Biochemist: What is the target, and where does the binder sit?

Structural biologist: It's a bacterial DUF3891 family protein, possibly a single domain of it. The site combines helices and loops, with aromatic side chains among many charged ones.

Biochemist: Here is the target sequence: MIVREYKEGFVMIRQHDHALISGEMARQWKNDFLLTSRIRSEADWAVEVHDRAWIPLDEKPLWNKEKGRPFTFVDYPLEEKLAAYRSGIEKTAEQSPYAGALTSMHYQSFFENDRDDPRTAEFYEEQKEVQEKLLNEMKVEVPAELRHLHFERLQFCDNLSLYICMNEPGASKENEVPWFRDGFPQKFDIAPGGIYPEWKNEAAVLLTPFPFAEEWTVSVPYRFVTKEKIDEAGLERAYHEAEEKNYFVTFD

And the starting minibinder, 66 residues long: MRRRATREERRAAREQLREMRESGNFDALDAMQVLADNGAANPEEAFADSDDEDLFRFFERVLRRR

Modelled complex:
């Protein structure tokens, strides 16, 4: 769950809805020789479903007593999160070995060189073997350069989708979540220095350089869950009883 | 538009990050907020004039976790 805190309550956004938004970014990506391959549809779909692991977790949101807010995708209990990641990768891999491999690479990247917990170290090493197996199950070999482009694009689309979900629409650079304030780390031929985001206003994000074919608008579904309703009914019921609303973001 | 952290701000960031690690109760967003509150963009800036490689590498890993 992606959570923004306000005085009266929380804006709550499902991880899978954020992934669907990132999938639209992958489809809007400027046409490139490397992106005109037959495998692009599976790579785009990998972006769209990359957080499907969160569907069962976000149906039963948990209260973080220590922080006085819902658990987010950042602080969610580790054992349950890693179990969800394994299950989500497996489910995606059954439909497309390539999309499963990309999703595995994505989740694995969060624990690179991470030996602070044996559970994260085990997950990291297991996913190496999962990726090797899935790539070997493919009937068509994907060149390493093309696979790297698909992976970088997945991570960029994930980061840009998080940028529009985690920040209050129209946030100044000083008030942005610091994660992406200085730009995205992913690099492309069209953006050898990376891509820099900023809110132009509460309905528009400026990207420099611009990675999409044209200006376009995405819808972000959310629920506003009041602190009063959480106190009365608990988080899970308050979440499910809250009205689903949308805000819109234009990229230019 | 974003100015670089001063020497004193970088020192304050590193001290707060050390206290945070000792507490054991934090996530990646907590670590990024300490950096931002002290005017640092990332661990590389906060540790630019420090030899505490262990603390630096620890928070590089923390900031990756999702």
């Amino acid at each position: 769950m992606i959570v923004r805190e306000y005085k009266e309550g929380f804006v709550m956004i499902r991880q899978h809805d954020h992934a669907l938004i990132s999938g639209e970014m992958a489809r809007q990506w400027k046409n490139d020789f490397l992106l005109t391959s037959r495998i692009r549809s599976e790579a785009d779909w990998a972006v769209e479903v990359h957080d499907r692991a969160w569907i069962p977790l976000d149906e039963k949101p948990l209260w973080n007593k220590e922080k006085g807010r819902p658990f987010t995708f950042v602080d969610y209990p580790l054992e349950e999160k890693l179990a969800a990641y394994r299950s989500g990768i497996e489910k995606t891999a059954e439909q497309s070995p390539y999309a499963g491999a990309l999703t595995s690479m994505h989740y694995q990247s969060f624990f690179e060189n991470d030996r602070d917990d044996p559970r994260t170290a085990e997950f990291y090493e297991e996913q190496k073997e999962v990726q090797e197996k899935l790539l070997n199950e493919m009937k068509v070999e994907v060149p390493a350069e093309l696979r790297h482009l698909h992976f970088e694009r997945l991570q960029f689309c994930d980061n840009l989708s998080l940028y529009i979900c985690m920040n209050e629409p129209g946030a100044s650079k000083e008030n942005e979540v610091p994660w992406f304030r200085d730009g995205f780390p992913q690099k492309f031929d069209i953006a050898p220095g990376g891509i820099y985001p900023e809110w132009k206003n509460e309905a528009a994000v400026l990207l420099t350089p611009f990675p999409f074919a044209e200006e376009w608008t995405v819808s972000v579904p959310y629920r506003f869950v009041t602190k009063e309703k959480i106190d009365e009914a608990g988080l899970e019921r308050a979440y499910h009883e809250a009205e689903e609303k949308n805000y819109f973001v234009t990229f230019d | 538009m974003r100015r670089r952290a001063t020497r004193e701000e970088r020192r304050a960031a590193r001290e707060q990050l050390r206290e945070m690690r000792e507490s054991g109760n934090f996530d990646a967003l907590d670590a990024m907020q300490v950096l931002a509150d002290n005017g640092a963009a990332n661990p590389e800036e906060a540790f630019a004039d420090s030899d505490d490689e262990d603390l630096f590498r620890f928070f590089e890993r923390v900031l990756r976790r999702r």

How do they meet?

Structural biologist: All structures and binding effects here are computed, not measured. The binder's second helix lies against target V74, P178 and W179, while binder D27 and D30 pair with target K67. Binder R61, R65 and R66 reach target aspartates.

Biochemist: Is binding preserved in the L29F, A36L, A41L variant?

Structural biologist: No, predicted binding is greatly reduced. Binder L29 originally rests against target V74, M166 and W179, A36 meets target P178, and A41 grazes target R181 and D182. All three grow, so crowding is plausible, but the variant can't be placed reliably. The starting design remains the current lead.

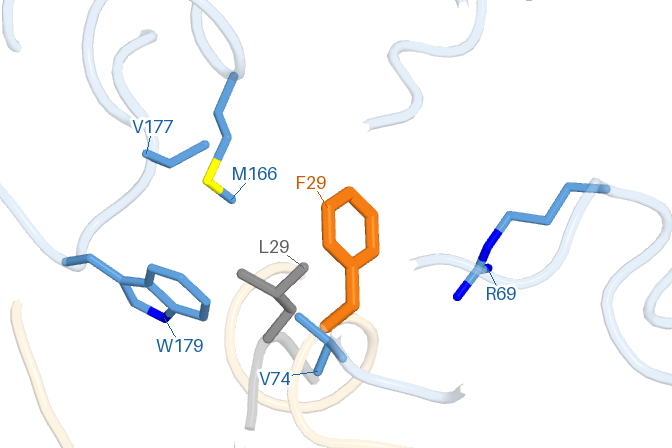
Binder L29F, with the old side chain gray, the new one orange, and target residues including V74, M166 and W179 blue. Throughout, dashed lines are the polar contacts of just the one model drawn; only those that persist from model to model count as bonds in the text.

Biochemist: Do Q16R, A28S and L29M make the association less stable?

Structural biologist: No, it's predicted to become more stable, and this becomes the current lead. Binder M29 keeps leucine's partners, S28 still skims target V74 and W179, and position 16 has no lasting contact. Flexible methionine may fit that hydrophobic surface better, but the contacts don't explain the gain.

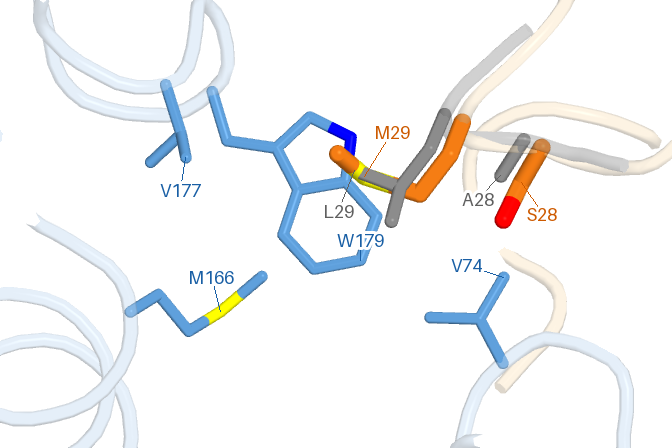
Binder L29M and A28S with target V74, M166 and W179.

Biochemist: Is binding gained or reduced with R2L, A41Q and R66E?

Structural biologist: Sharply reduced, the prediction says, with no dependable placement. In the current lead, binder R2 pairs with target D182, which A41 brushes. Binder R66 forms a salt bridge with target D158 and lies against F110 and W179. Glutamate there could repel D158, though the other substitutions may contribute.

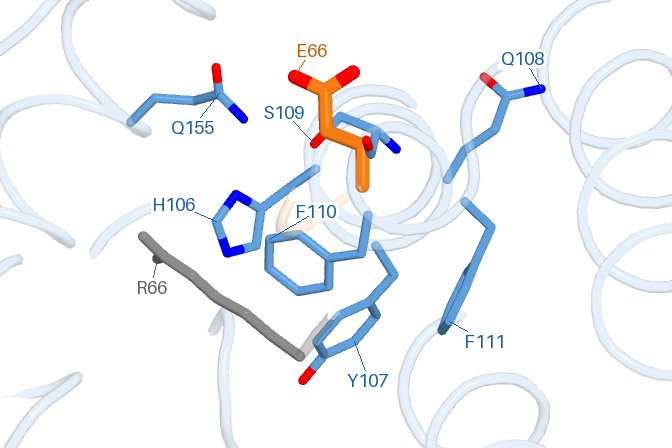
Binder R66E, laid onto the earlier design's pose, with target S109, F110 and F111.

Biochemist: Do M32A and Q33N cost us anything?

Structural biologist: No, predicted binding improves, and both carry forward. Binder A32 keeps target P178 but gives up W179, while position 33 still only grazes P178. Binder M29 shifts from target V74 and M166 toward P178, and binder A36 loses its packing there. A smaller residue 32 may let the helix settle differently, but neither substitution is tested alone.

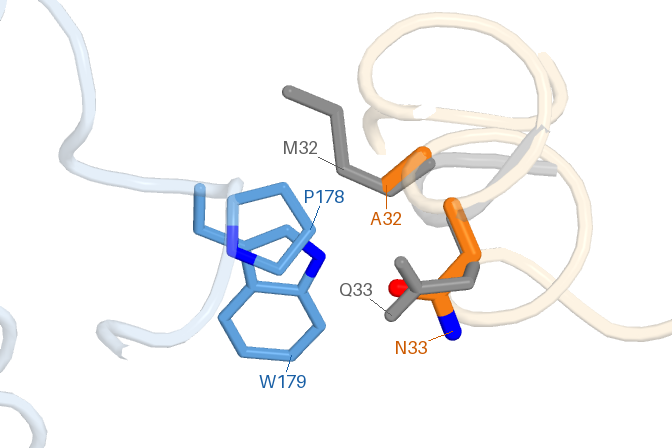
Binder M32A and Q33N with target P178 and W179.

Biochemist: Suppose we introduce M29F, N33D and A36L. What happens?

Structural biologist: Predicted binding falls steeply, and the new contacts are uncertain. Beforehand, binder M29 sits against target P178 and W179, N33 skims P178, and A36 has a backbone hydrogen bond with target R181. F29 and L36 have again fared badly together, suggesting that at least one fits poorly.

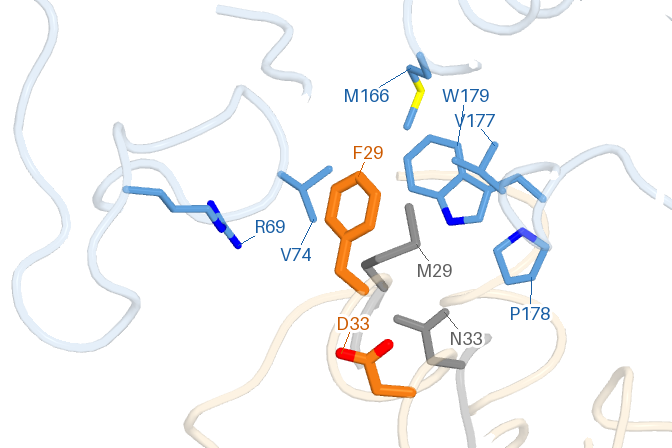
Binder M29F and N33D with target V74, P178 and W179.

Biochemist: Would D27I, A40D and R61Q disrupt binding?

Structural biologist: Yes, severe disruption is predicted, with no trustworthy arrangement. Binder D27 and R61 form salt bridges with target K67 and D116 respectively, which neutral replacements cannot do. Binder A40 only brushes target R181. The missing charge pairs are a likely cause.

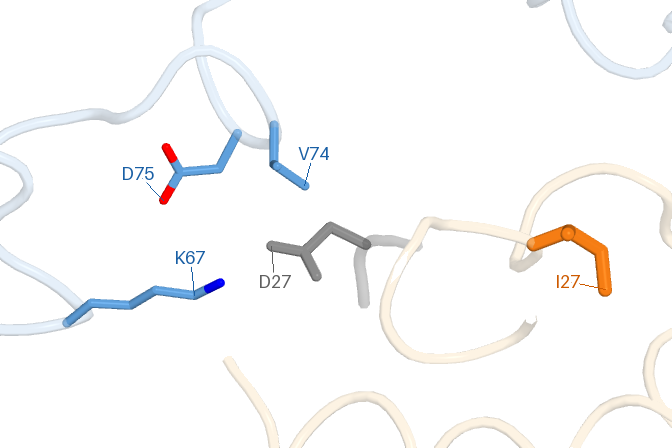
Binder D27I, laid onto the earlier design's pose, with target K67, V74 and D75.

Biochemist: Is binding preserved with F26L and N33Q?

Structural biologist: No, it's predicted to be reduced. Binder position 26 has no persistent target contact either way, and position 33 keeps its faint touch on target P178. The contacts leave this result unexplained.

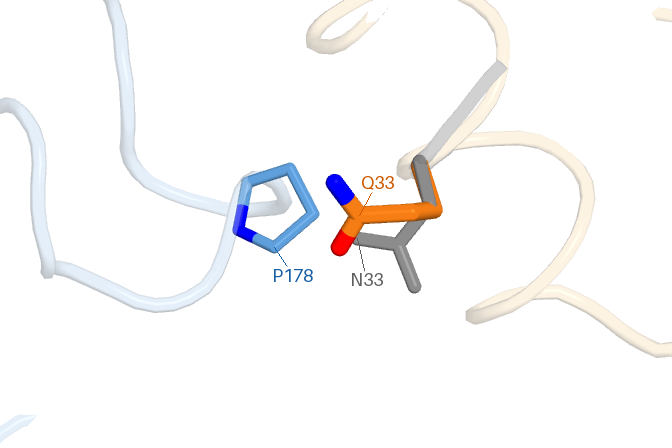
Binder N33Q beside target P178.

Biochemist: Do M29I, A32Q and A40F make the association less stable?

Structural biologist: Yes, much less stable in the model. Binder I29 keeps target W179 but trades P178 for V74, Q32 adds W179 to its P178 contact, and F40 loses alanine's light touch on target R181. Binder A36 also regains packing against P178. Added contacts evidently needn't mean a better fit; perhaps branched isoleucine or a larger residue 32 seats the helix less well.

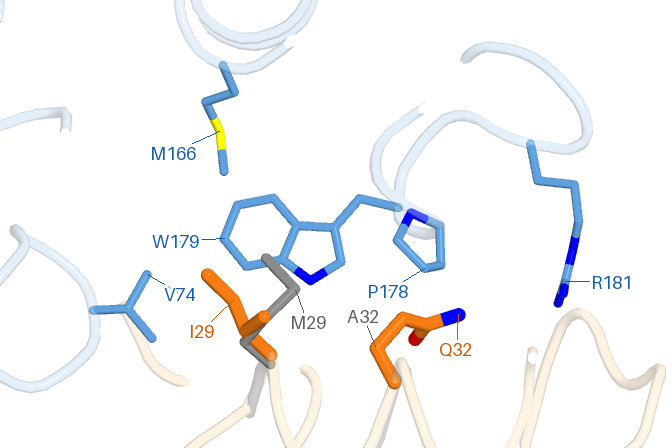
Binder M29I and A32Q with target V74, P178 and W179.

Biochemist: Is binding gained or reduced with F58H, R61Y and R66M?

Structural biologist: Predicted binding is heavily reduced, and the binder's position becomes unclear. In the current lead, binder F58 leans on target D116, R61 pairs with that aspartate, and R66 pairs with target D158. Tyrosine and methionine offer packing surface without positive charge, which probably suits this acidic region poorly.

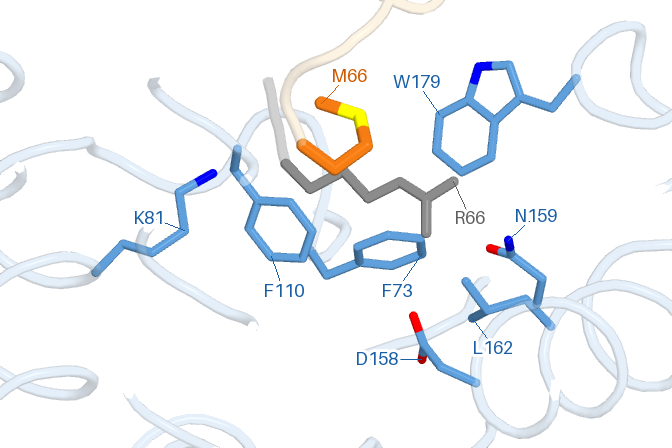
Binder R66M, laid onto the earlier design's pose, with target F110, D158, N159 and W179.

Biochemist: Do V34A and A41G cost us anything?

Structural biologist: No cost; predicted binding holds, and the current lead stays. Binder position 34 makes no steady contact before or after, and G41 brushes target D182 as alanine does. Binder A36 picks up packing against target P178, without evident benefit.

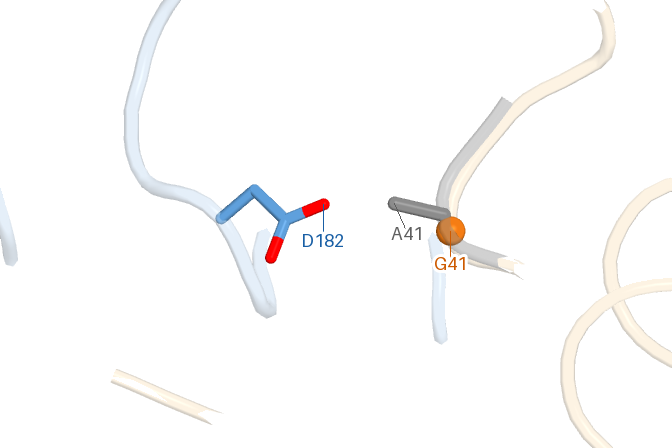
Binder A41G beside target D182.

Biochemist: What happens if we introduce M1R and N33Q?

Structural biologist: Computed binding stays about level, so neither is kept. Binder R1 lies against target Y196, whereas methionine has no regular partner. Binder Q33 still skims target P178, and binder A41 now packs against target D182. This hints that F26L caused the earlier decline alongside N33Q, although M1R could be masking a cost here.

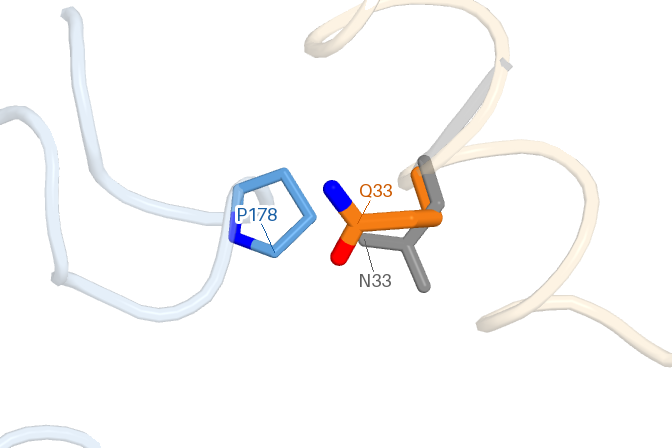
Binder N33Q with target P178.

Biochemist: Would S28D, A40I and R61K disrupt binding?

Structural biologist: Yes, a large loss is expected, and no reliable complex emerges. Binder S28 lightly touches target V74 and W179, and A40 grazes target R181. Binder R61 lies along target N113 and D114 while pairing with D116. Lysine keeps the charge but lacks arginine's reach and broad hydrogen-bonding group, and aspartate at 28 brings charge near hydrophobic residues. Either could matter.

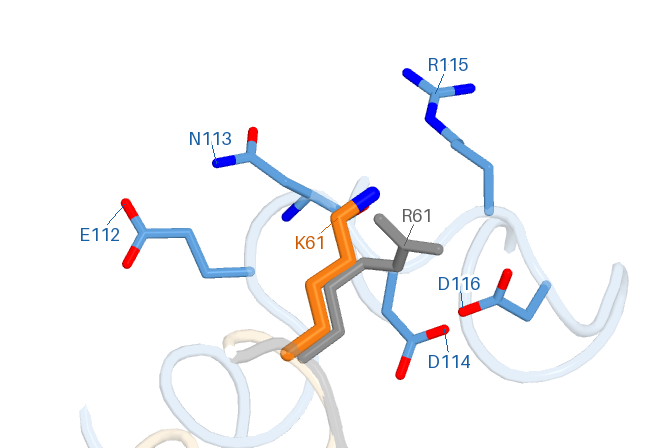
Binder R61K, laid onto the earlier design's pose, with target N113, D114 and D116.

Biochemist: Is binding preserved in the A32V, R66Y variant?

Structural biologist: No, it's predicted to be far weaker, with the geometry unresolved. Valine adds bulk where binder A32 meets target P178. Tyrosine might suit R66's aromatic partners, target F110 and W179, but cannot replace its salt bridge to D158. The two effects can't be separated.

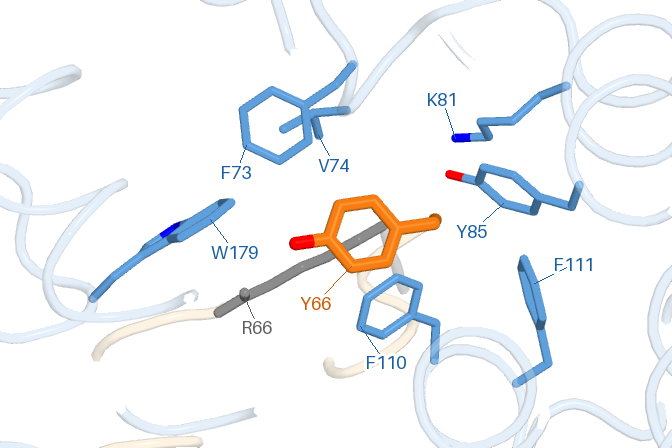
Binder R66Y with target F73, Y85, F110 and W179.

Biochemist: Do N33D, A36R and A41M make the association less stable?

Structural biologist: Yes, modelled stability drops sharply. Binder D33 loses the faint contact with target P178. Binder R36 trades alanine's backbone hydrogen bond with target R181 for glancing contacts along N175 to P178, and M41 brushes target P178 and R181 instead of D182. Binder N42 gains a hydrogen bond to D182, but binder M29 leaves P178 and R61 leaves target N113. The long side chains may be nudging the binder out of place.

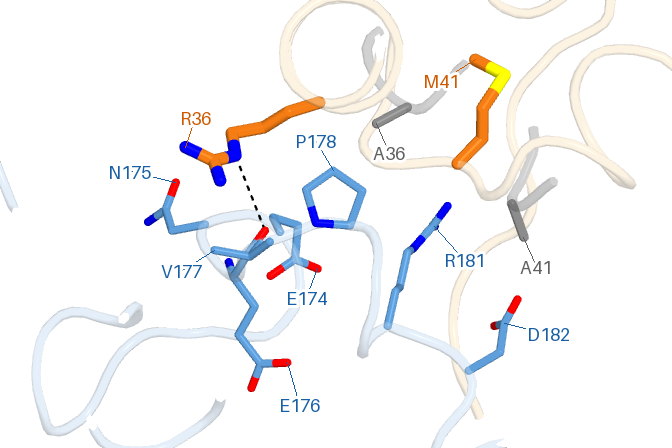
Binder A36R and A41M with target N175, P178, R181 and D182.

Biochemist: Is binding gained or reduced with N38H, A41G and L63A?

Structural biologist: Gained, according to the prediction, making this the current lead. Binder positions 38 and 63 have no sustained target contact before or after, and position 41 still grazes target D182, so the contacts offer no explanation. A41G changed little when paired with V34A, which tentatively points to an indirect effect of the other two.

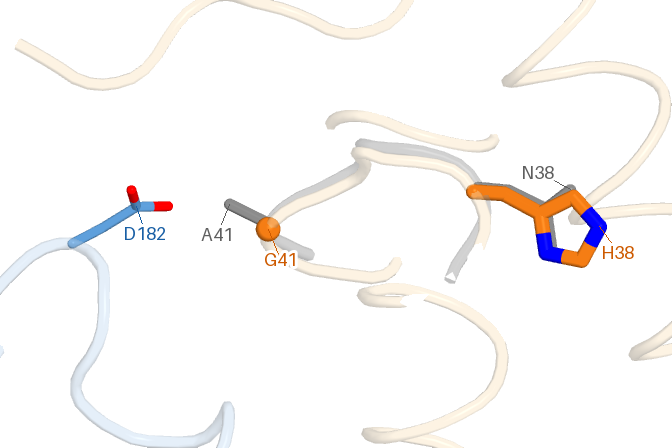
Binder A41G and N38H with target D182.

Biochemist: Do N25L, M29V and R66V cost us anything?

Structural biologist: Yes, a great deal of predicted binding, and the variant has no convincing placement. Binder N25 hydrogen-bonds to target E66, and M29 covers target P178 and W179. Binder R66 sits among target F73, F110 and W179 while bonding to D158 and N159. The replacements remove polar groups at 25 and 66 and shorten residue 29, so several contacts probably suffer.

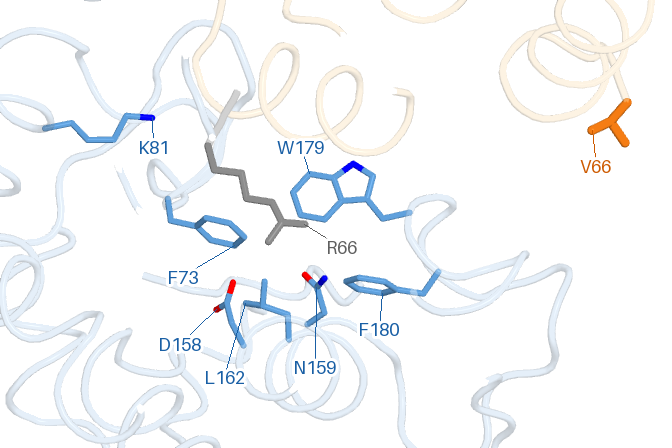
Binder R66V, laid onto the earlier design's pose, with target F73, D158, N159 and W179.

Biochemist: And if we introduce D30N and R65Q?

Structural biologist: Expected binding decreases greatly, leaving the bound arrangement in doubt. Binder D30 pairs with target K67, and binder R65 with target D114 and D116. Amides can still hydrogen-bond, so charge itself seems to matter at one or both positions.

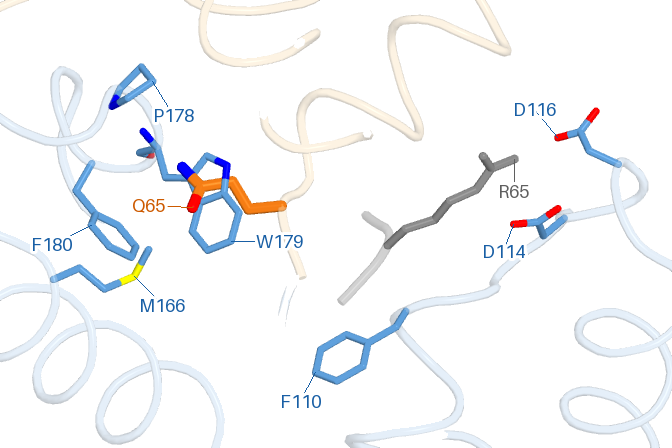
Binder R65Q, laid onto the earlier design's pose, with target F110, D114 and D116.

Biochemist: Which design comes out best overall?

Structural biologist: The one carrying Q16R, A28S, L29M, M32A, Q33N, N38H, A41G and L63A. Its interface is modelled with confidence, and it's predicted to bind far better than the starting design.

Its sequence is: MRRRATREERRAARERLREMRESGNFDSMDAANVLADHGAGNPEEAFADSDDEDLFRFFERVARRR

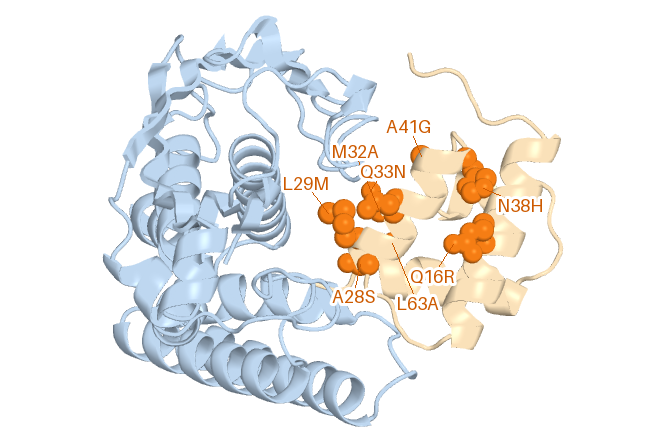
The whole final complex, with the target pale blue, the binder pale orange, and side chains that differ from the start as orange spheres.

Biochemist: So what does this target want from a binder?

Structural biologist: The predictions favor matched charges around a compact hydrophobic contact, though substitutions always come in groups, so individual roles are inferred. They favor arginine at binder position 66, reaching past aromatics to target D158 and N159, and at 61 and 65, facing the target loop bearing D114 and D116. Aspartates at binder 27 and 30 complement target K67.

Against target P178 and W179, they favor flexible methionine at binder 29 and small alanines at 32 and 36, with small residues at 40 and 41 too. They argue against neutralizing or reversing the paired charges, placing aromatic or beta-branched residues at 29, and adding bulk along the target loop from P178 to D182.